A nanobody against a DUF1249 protein, trial by trial

The surface this nanobody covers combines helices, strands and loops, with greasy side chains lying beside charged ones. It belongs to a DUF1249 domain-containing protein from Rhodanobacteraceae. Every structure and effect described here comes from comparing computer predictions, and nothing has been measured.

Target: MTTLQLSPERLLSRRFVWLMDLYEENFNRLEKLFSPSTLVPDRYRSSVHDGFDVLLEIVERHAYTTEVRLSYDLLDPATGLHTPSAMLRIYADARVAEATHCLPGRQLVDVLGPFPAARTVVEHRLRMNTFLSRWLDYLSGHGHGTHTLMIDGAAAGADLAAGEEAGAVPGG

Starting nanobody: QVQLVESGGGLVQAGGSLRLSCAASGSKIARHSGGWYRQAPGKQRELVAAINFTDFTYYADSVKGRFTLSRDNAKNTVYLQMNSLKPEDTAVYYCNVRGGESYWGQGTQVTVSS

Predicted complex (target, then binder):
């Protein structure tokens, strides 16, 4: 392959394949980090020494998809919203996870318009899901895991508090 | 382990049509991402068409409007309908399916004569 001489069509094709790889890798990162597939719908908090708390919310669970919110417990005083924050969709049957948007209330059409070119969609998705991959790696590298995850507040599941039971929660 | 069986290739006259099939065995591939690549002699393998787990589709510019990718989840099969075939479409076509790992078929020859 001659370096530096890829056609625009071949560059888009490579980005599309990279995006598919990234979705699969993010599924593995997320399952390894917090194993959301093992959690009941609720709000969770992960705390580590010398770091911001991470909030994980299992927003909805359907037959083969799960909607998850991931954020730091760090309020932006200008907006009153936790930041950074990402909405994730996990497709258990396909073994992929995607960041669907990284700002509350914004849809793809709000960011890119109603009929964006395929290249624009792929590039936007790559940026969001690359951010997610770096964020998940950072969390894993700074001590977060299933062992640091606890139910946040007085929500359902009060019989077991994450992090107080001695054995590890089985993954999977 | 997923194994892929491609079929539907062959010899066809320019302007004709073929329908490639890629059937998976050993595991269900419903909602998996998949697609078709092709490789002509002396050329690099190129992505022709792909469909992801949300049914978002991609087509190479050289085939857009002529080729249609679809899948039948009940049959564990991905299809590539190839219309208005040109001699430049002559290649070995490979099915690719993703499901935690990347799986490839052995290839099916498509030859378009003028």
């Amino acid at each position: 392959m001659t370096t530096l001489q890829l056609s625009p069509e071949r560059l888009l094709s490579r980005r599309f394949v990279w995006l598919m790889d990234l979705y699969e890798e993010n599924f593995n990162r997320l399952e390894k980090l917090f194993s959301p597939s093992t959690l009941v719908p609720d709000r969770y908090r992960s705390s580590v020494h010398d770091g911001f708390d991470v909030l994980l919310e299992i927003v909805e669970r359907h037959a083969y998809t799960t909607e998850v919110r991931l954020s730091y417990d760090l309020l932006d005083p200008a907006t009153g919203l936790h930041t950074p924050s990402a909405m994730l969709r996990i497709y258990a049957d396909a073994r992929v996870a995607e960041a669907t948007h990284c700002l509350p209330g914004r849809q793809l059409v709000d960011v890119l318009g109603p009929f964006p070119a395929a290249r624009t969609v792929v590039e936007h998705r790559l940026r969001m899901n690359t951010f997610l991959s770096r964020w998940l790696d950072y969390l894993s590298g700074h001590g977060h895991g299933t062992h640091t995850l606890m139910i946040d507040g007085a929500a359902a599941g009060a019989d077991l508090a994450a992090g107080e039971e001695a054995g590890a929660v089985p993954g999977g | 382990q997923v194994q892929l069986v491609e079929s539907g290739g062959g010899l066809v006259q320019a302007g004709g049509s073929l329908r490639l099939s890629c059937a998976a065995s050993g595991s269900k591939i419903a909602r998996h991402s998949g697609g078709w690549y092709r490789q002509a002699p002396g050329k690099q393998r190129e992505l022709v068409a792909a469909i992801n787990f949300t049914d978002f589709t991609y087509y190479a510019d050289s085939v857009k409007g002529r080729f249609t990718l679809s899948r039948d989840n009940a049959k564990n099969t991905v299809y590539l309908q190839m219309n208005s075939l040109k001699p430049e479409d002559t290649a070995v076509y490979y099915c690719n399916v993703r499901g935690g790992e990347s799986y490839w078929g052995q290839g099916t020859q498509v030859t378009v004569s003028s």

Residues are numbered sequentially along each chain, with no antibody numbering scheme. Each trial mutates the nanobody, starting from the best design so far, and is judged against that design.

Trial 1. Q: A50, in CDR2, rests against the target's F16. Would A50W disrupt predicted binding? A: Yes, binding is predicted to weaken. The variant finds no reliable placement on the target, perhaps because tryptophan's double ring is too large for the space alanine fills. A50 stays.

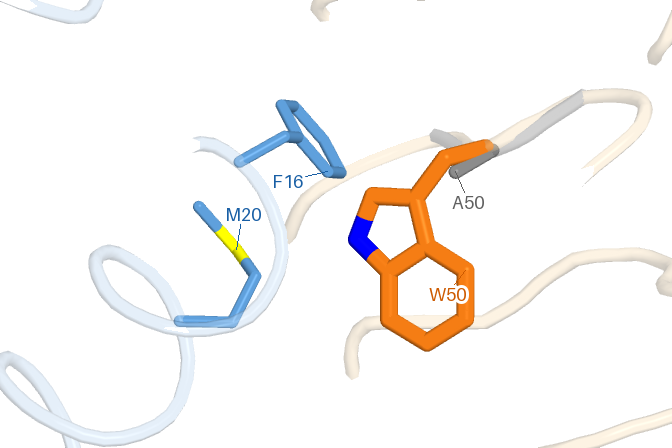
A50W laid onto the earlier design's pose near target F16 and M20, with the old side chain gray, the new one orange and target residues blue. Dashes in these pictures mark polar contacts in a single prediction; some don't hold up in repeat predictions, and the text doesn't count them.

Trial 2. Q: N52, also in CDR2, makes no consistent contact with the target. N52F: keep or toss, binding-wise? A: Toss; predicted binding worsens. The complex is too uncertain to show what the ring touches, so contacts cannot explain the loss.

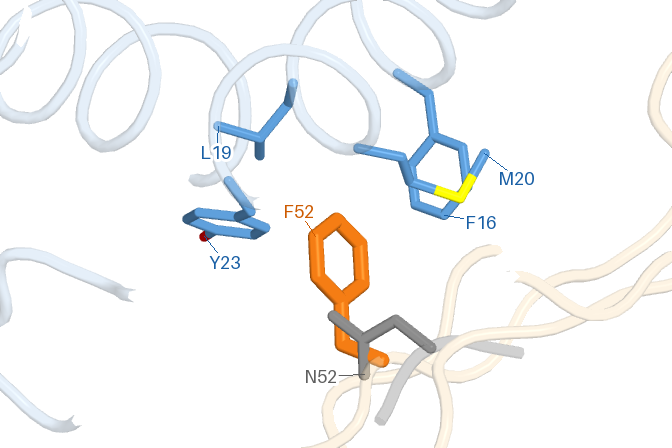
N52F with target F16, L19, M20 and Y23.

Trial 3. Q: In CDR2, F53 lies against target Y23, Y91, V96 and E98, and F56 against target F16 and V121. Would F53K/F56Y be a step backward? A: Yes, modelled binding worsens, and no dependable pose emerges. Lysine may be a poor substitute for a ring among aromatic neighbors, but either mutation could be responsible.

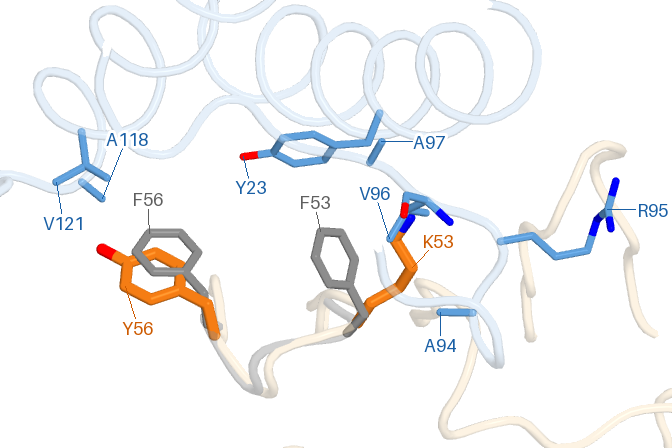
F53K/F56Y laid onto the earlier pose, with target Y23, V96, A118 and V121.

Trial 4. Q: T54, in CDR2, touches the target's Y91. Would T54D disrupt binding? A: No, it greatly enhances predicted binding. D54 forms a salt bridge with target R125, while the binder's N52 gains contact with target F16 and its F56 with target A118. Pairing opposite charges probably anchors the loop and helps its neighbors settle. T54D is carried forward.

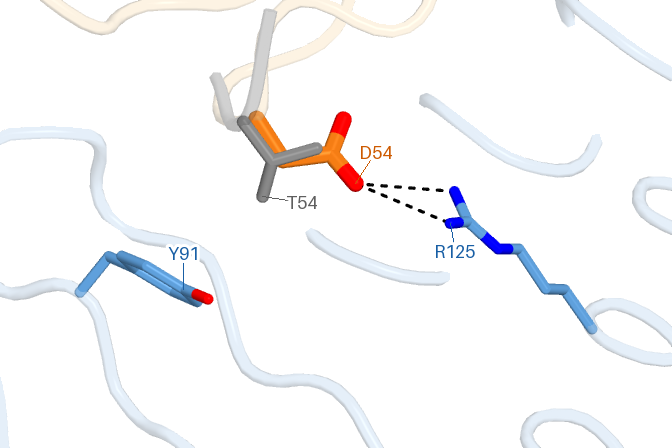
T54D with target Y91 and R125.

Trial 5. Q: R31, in CDR1, touches target Y91 and D93, forming a salt bridge with the latter. R31N: keep or toss? A: Toss; computed binding worsens. N31 touches the same residues but offers D93 a neutral hydrogen bond instead. The binder's H32 loses its hydrogen bond to the D93 backbone, and its S33 loses target M20. New contacts elsewhere, including framework L47 with target F16, apparently fail to compensate in this setting.

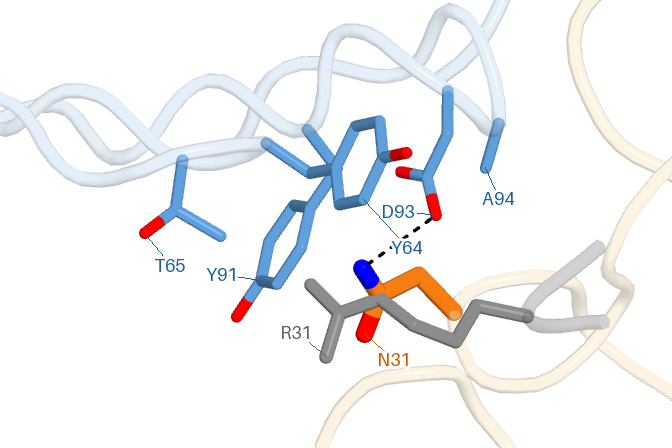
R31N with target Y64, Y91, D93 and A94.

Trial 6. Q: S33, in CDR1, sits against the target's M20. Would S33Y be a step backward? A: Yes, predicted binding is far worse. Y33 reaches both F16 and M20 on the target, but the binder's N52 shifts from F16 to M20, and its R31 and H32 rearrange around target D93. The large ring may win its extra contact by displacing its neighbors.

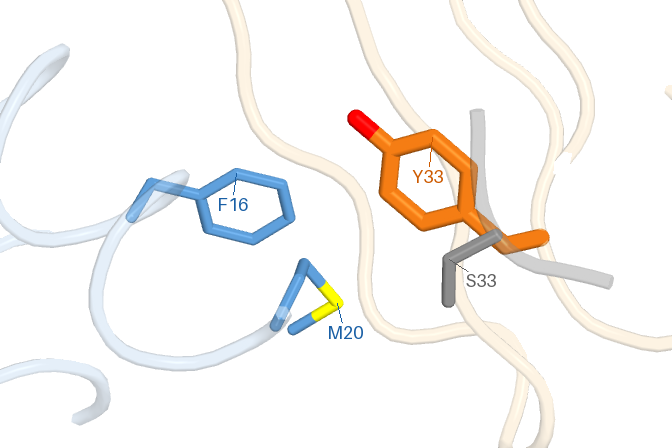
S33Y with target F16 and M20.

Trial 7. Q: G34 in CDR1 grazes target M20, and G99 in CDR3 only brushes target E24, A94 and R95. Would G34R/G99Q disrupt binding? A: Yes, severely, according to the prediction. Neither new side chain finds a lasting partner, and the binder's S33 loses target M20. One or both sites may need glycine's small size or backbone flexibility.

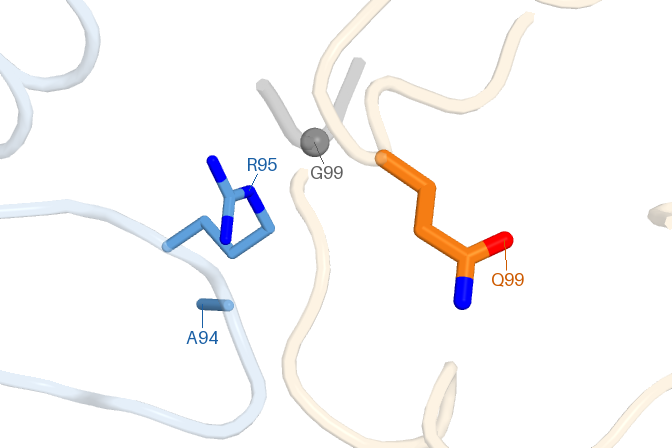
G99Q with target A94 and R95.

Trial 8. Q: Y58 in CDR2 covers target L12, S13 and F16. R98 in CDR3 touches target M20 and E24 and forms salt bridges with D21 and E24. Y58F/R98F: keep or toss? A: Toss; expected binding falls sharply, and the pose becomes uncertain. Removing the positive charge beside an acidic patch is the likelier cause, though the lost tyrosine hydroxyl is not tested separately.

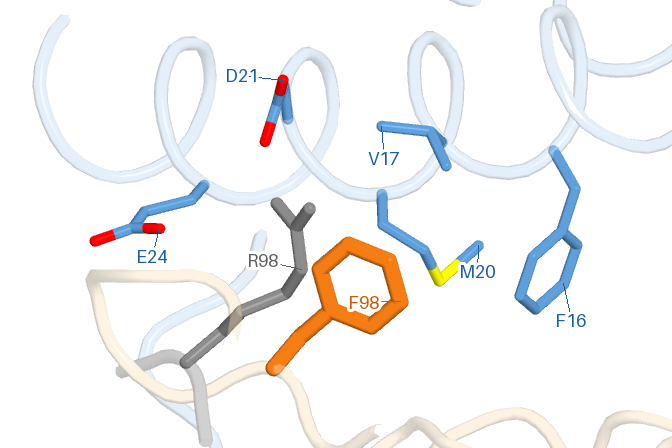
R98F with target V17, M20, D21 and E24.

Trial 9. Q: F53 contacts target Y23, Y91, V96 and E98, while G99 skims target E24, A94 and R95. Would F53L/G99T be a step backward? A: Yes, a long one in predicted binding, with no trustworthy placement. Leucine lacks a flat aromatic face, and branched threonine restricts a backbone that glycine leaves free. Either could matter.

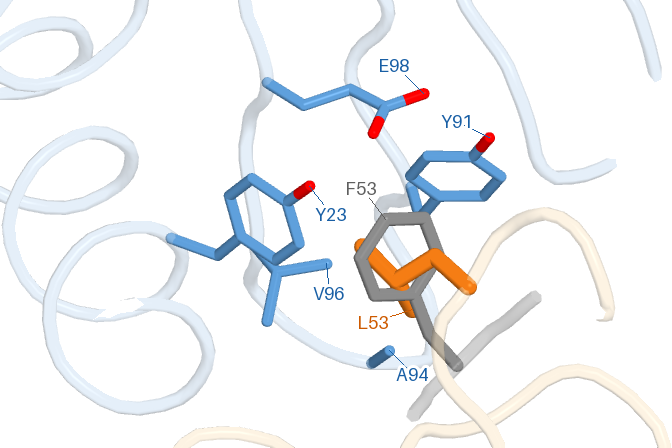
F53L with target Y23, Y91, V96 and E98.

Trial 10. Q: R31 forms a salt bridge with target D93, and R98 does so with target D21 and E24. Would R31I/R98Y disrupt binding? A: Yes, modelled binding is far weaker, and the binder's position is unresolved. Neither replacement is charged, so the pair plausibly leaves both acidic sites without a good partner.

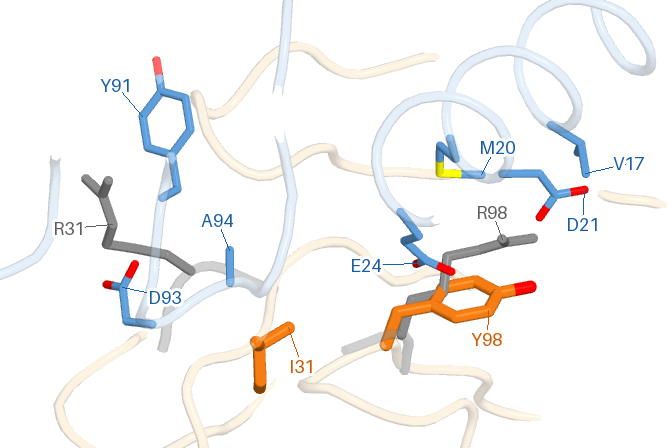
R31I/R98Y laid onto the earlier pose, with target D21, E24, Y91 and D93.

Trial 11. Q: N52 now touches target F16, and F53 still meets target Y23, Y91, V96 and E98. N52F/F53H: keep or toss? A: Keep; predicted binding improves. F52 spreads over target F16, L19, M20 and Y23. H53 retains the contacts with Y23, Y91 and V96 and hydrogen-bonds to E98, although the binder's A50 loses target F16 and its F56 loses target V122. Since N52F hurt in trial 2, its ring may suit this greasy patch only with D54, H53 or both alongside. Both mutations go forward.

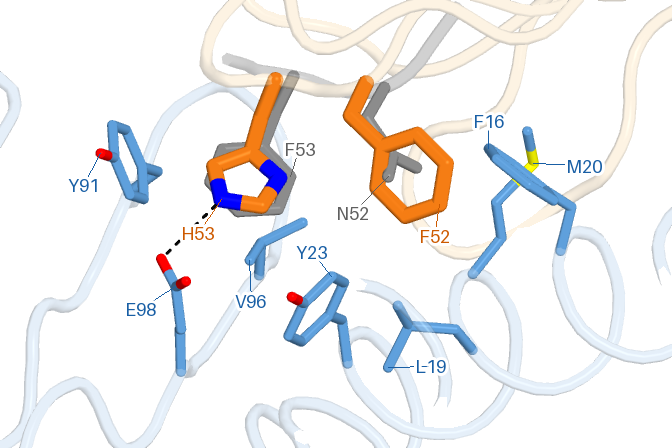
N52F/F53H with target F16, L19, M20, Y23, Y91 and E98.

Trial 12. Q: F52 lies across target F16, L19, M20 and Y23, and G99 has only glancing contact with target E24, A94 and R95. Would F52K/G99T be a step backward? A: Yes, computed binding worsens greatly, leaving no credible pose. Burying lysine's charge in a hydrophobic patch should be costly, but G99T, also present in trial 9, may share the blame.

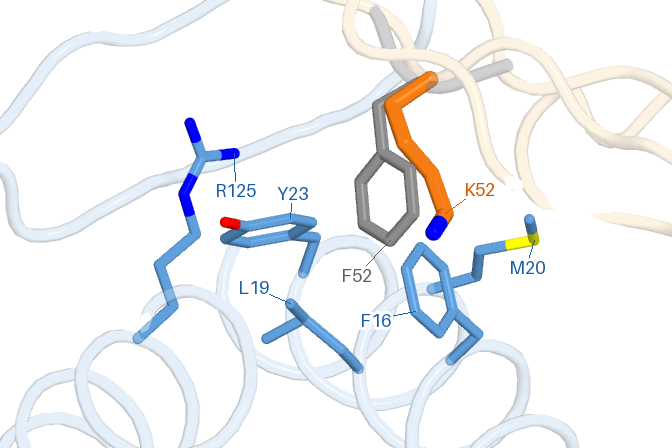
F52K laid onto the earlier pose, with target F16, L19, M20, Y23 and R125.

Trial 13. Q: G34 lightly touches target M20, and R98 pairs with target D21 and E24. Would G34P/R98K disrupt binding? A: Yes, the predicted loss is large, and the complex cannot be placed reliably. Lysine preserves the charge but lacks arginine's broad hydrogen-bonding tip, while proline could distort the end of CDR1. This pair cannot tell us whether lysine alone would serve.

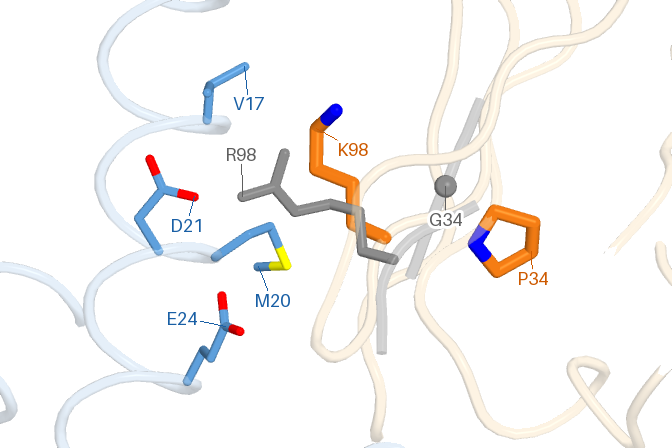
G34P/R98K with target V17, M20, D21 and E24.

Trial 14. Q: R31 now touches target Y64 while keeping its salt bridge to D93, and S33 meets target M20. R31N/S33L: keep or toss? A: Keep; modelled binding improves. N31 contacts target Y91 and hydrogen-bonds to D93, and L33 rests on M20. The binder's S27 and the backbone of its K28 also hydrogen-bond to D93, and K28 meets target Y64. In exchange, binder H32 loses its bond to the D93 backbone, and F52 lets go of target L19 and M20.  R31N alone hurt in trial 5, so leucine or the altered CDR2 may be what lets this arrangement work. Leucine may also fit where the bulkier tyrosine did not. Both mutations stay.

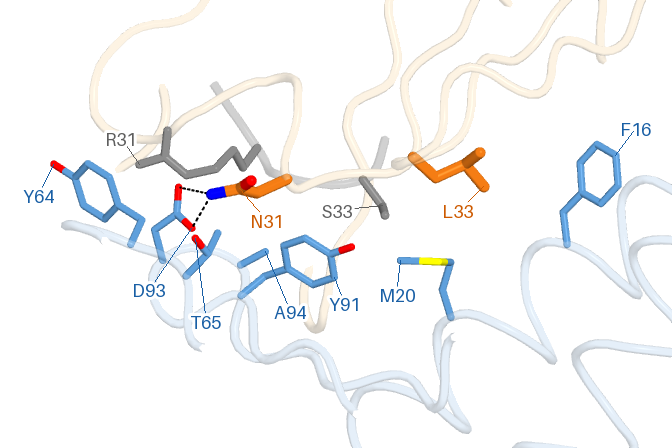
R31N/S33L with target F16, M20, Y64, Y91 and D93.

Trial 15. Q: F52 contacts target F16, and Y58 contacts target L12, F16 and A118. Would F52I/Y58L be a step backward? A: Yes, expected binding is much worse, with no well-defined pose. Both replacements are hydrophobic, which suggests that greasiness is not enough and that at least one site benefits from a ring's shape or reach.

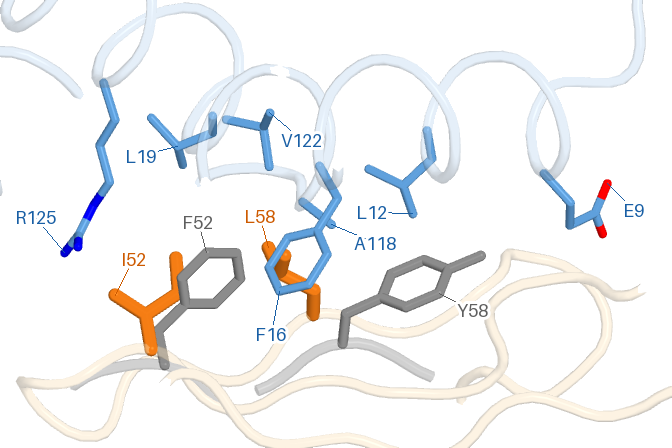
F52I/Y58L with target L12, F16, L19, A118 and R125.

Trial 16. Q: H53 now sits against target M20, Y23 and Y91, and G100 in CDR3 makes a backbone-to-backbone hydrogen bond with target A94. Would H53K/G100W disrupt binding? A: Yes, predicted binding drops steeply, and the placement is unreliable. Lysine again removes the ring at 53, and tryptophan may crowd a spot where the two backbones approach closely. Their effects cannot be separated.

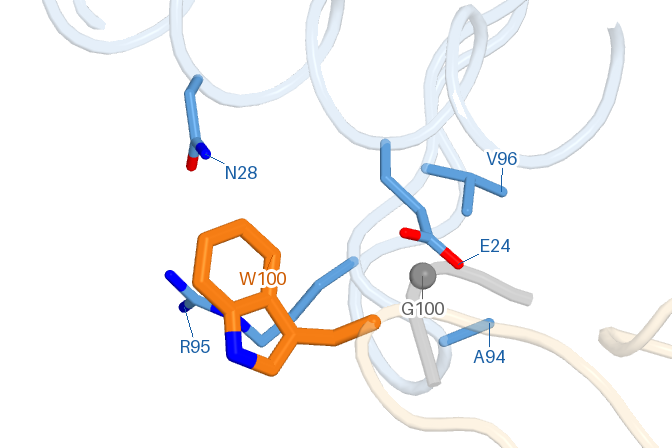
G100W with target E24, A94, R95 and V96.

Trial 17. Q: F56 lies against target A118 and V121, and G100 bonds through its backbone to target A94. F56Y/G100A: keep or toss? A: Keep; computed binding improves. Y56 holds its contacts and adds hydrogen bonds to the backbone of target P116 and A118. A100 preserves the A94 bond and touches target E24 and R95. Elsewhere, binder L33 reaches target F16, and framework Y37 hydrogen-bonds to target S13. A hydroxyl and a methyl seem small enough to add contacts without undoing old ones, though neither earns the credit alone. The result also points toward F53K as the trouble in trial 3. Both mutations are kept.

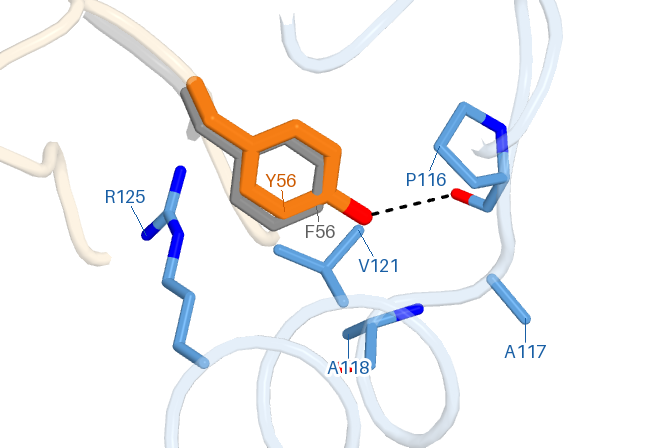
F56Y with target P116, A118, V121 and R125.

The best design overall comes from trial 17 and carries R31N/S33L/N52F/F53H/T54D/F56Y/G100A. It is predicted to bind far better than the start, with a confidently modelled interface.

Final nanobody: QVQLVESGGGLVQAGGSLRLSCAASGSKIANHLGGWYRQAPGKQRELVAAIFHDDYTYYADSVKGRFTLSRDNAKNTVYLQMNSLKPEDTAVYYCNVRGAESYWGQGTQVTVSS

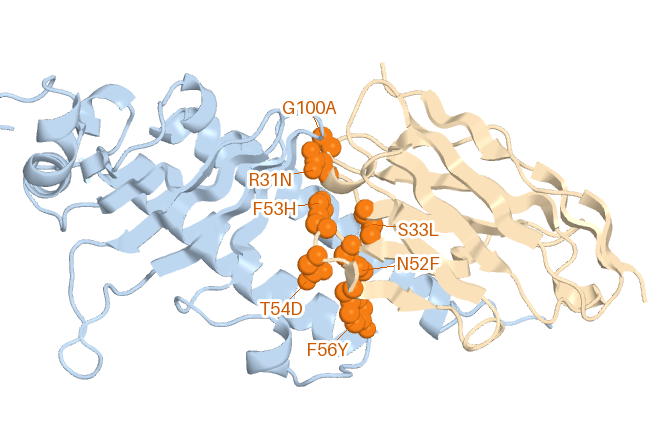
The whole final complex, with the target pale blue, the binder pale orange and side chains that differ from the start as orange spheres.

So what does this target want? The predictions favor hydrophobic cover over its F16 and M20 and their neighbors, supplied by the binder's L33, L47, a small A50, and rings at 52 and 58. They favor histidine at binder position 53, beside target Y23 and Y91, and tyrosine at 56, where a hydroxyl can reach the target's backbone.

Around that center, they favor matched charges and hydrogen bonds. Binder D54, facing target R125, is the only gain traced to a single mutation. Binder R98 pairs with target D21, and every variant replacing it fares far worse, though always with a second mutation. Target D93 takes hydrogen bonds from the binder's S27, K28 and N31, with asparagine favored over arginine only in the later design, alongside L33.

The predictions argue against tryptophan at binder position 50 and tyrosine at 33. More tentatively, since the evidence comes from paired mutations, they favor keeping glycine at 34 and 99, staying as small as alanine at 100, and avoiding lysine at 52 and 53.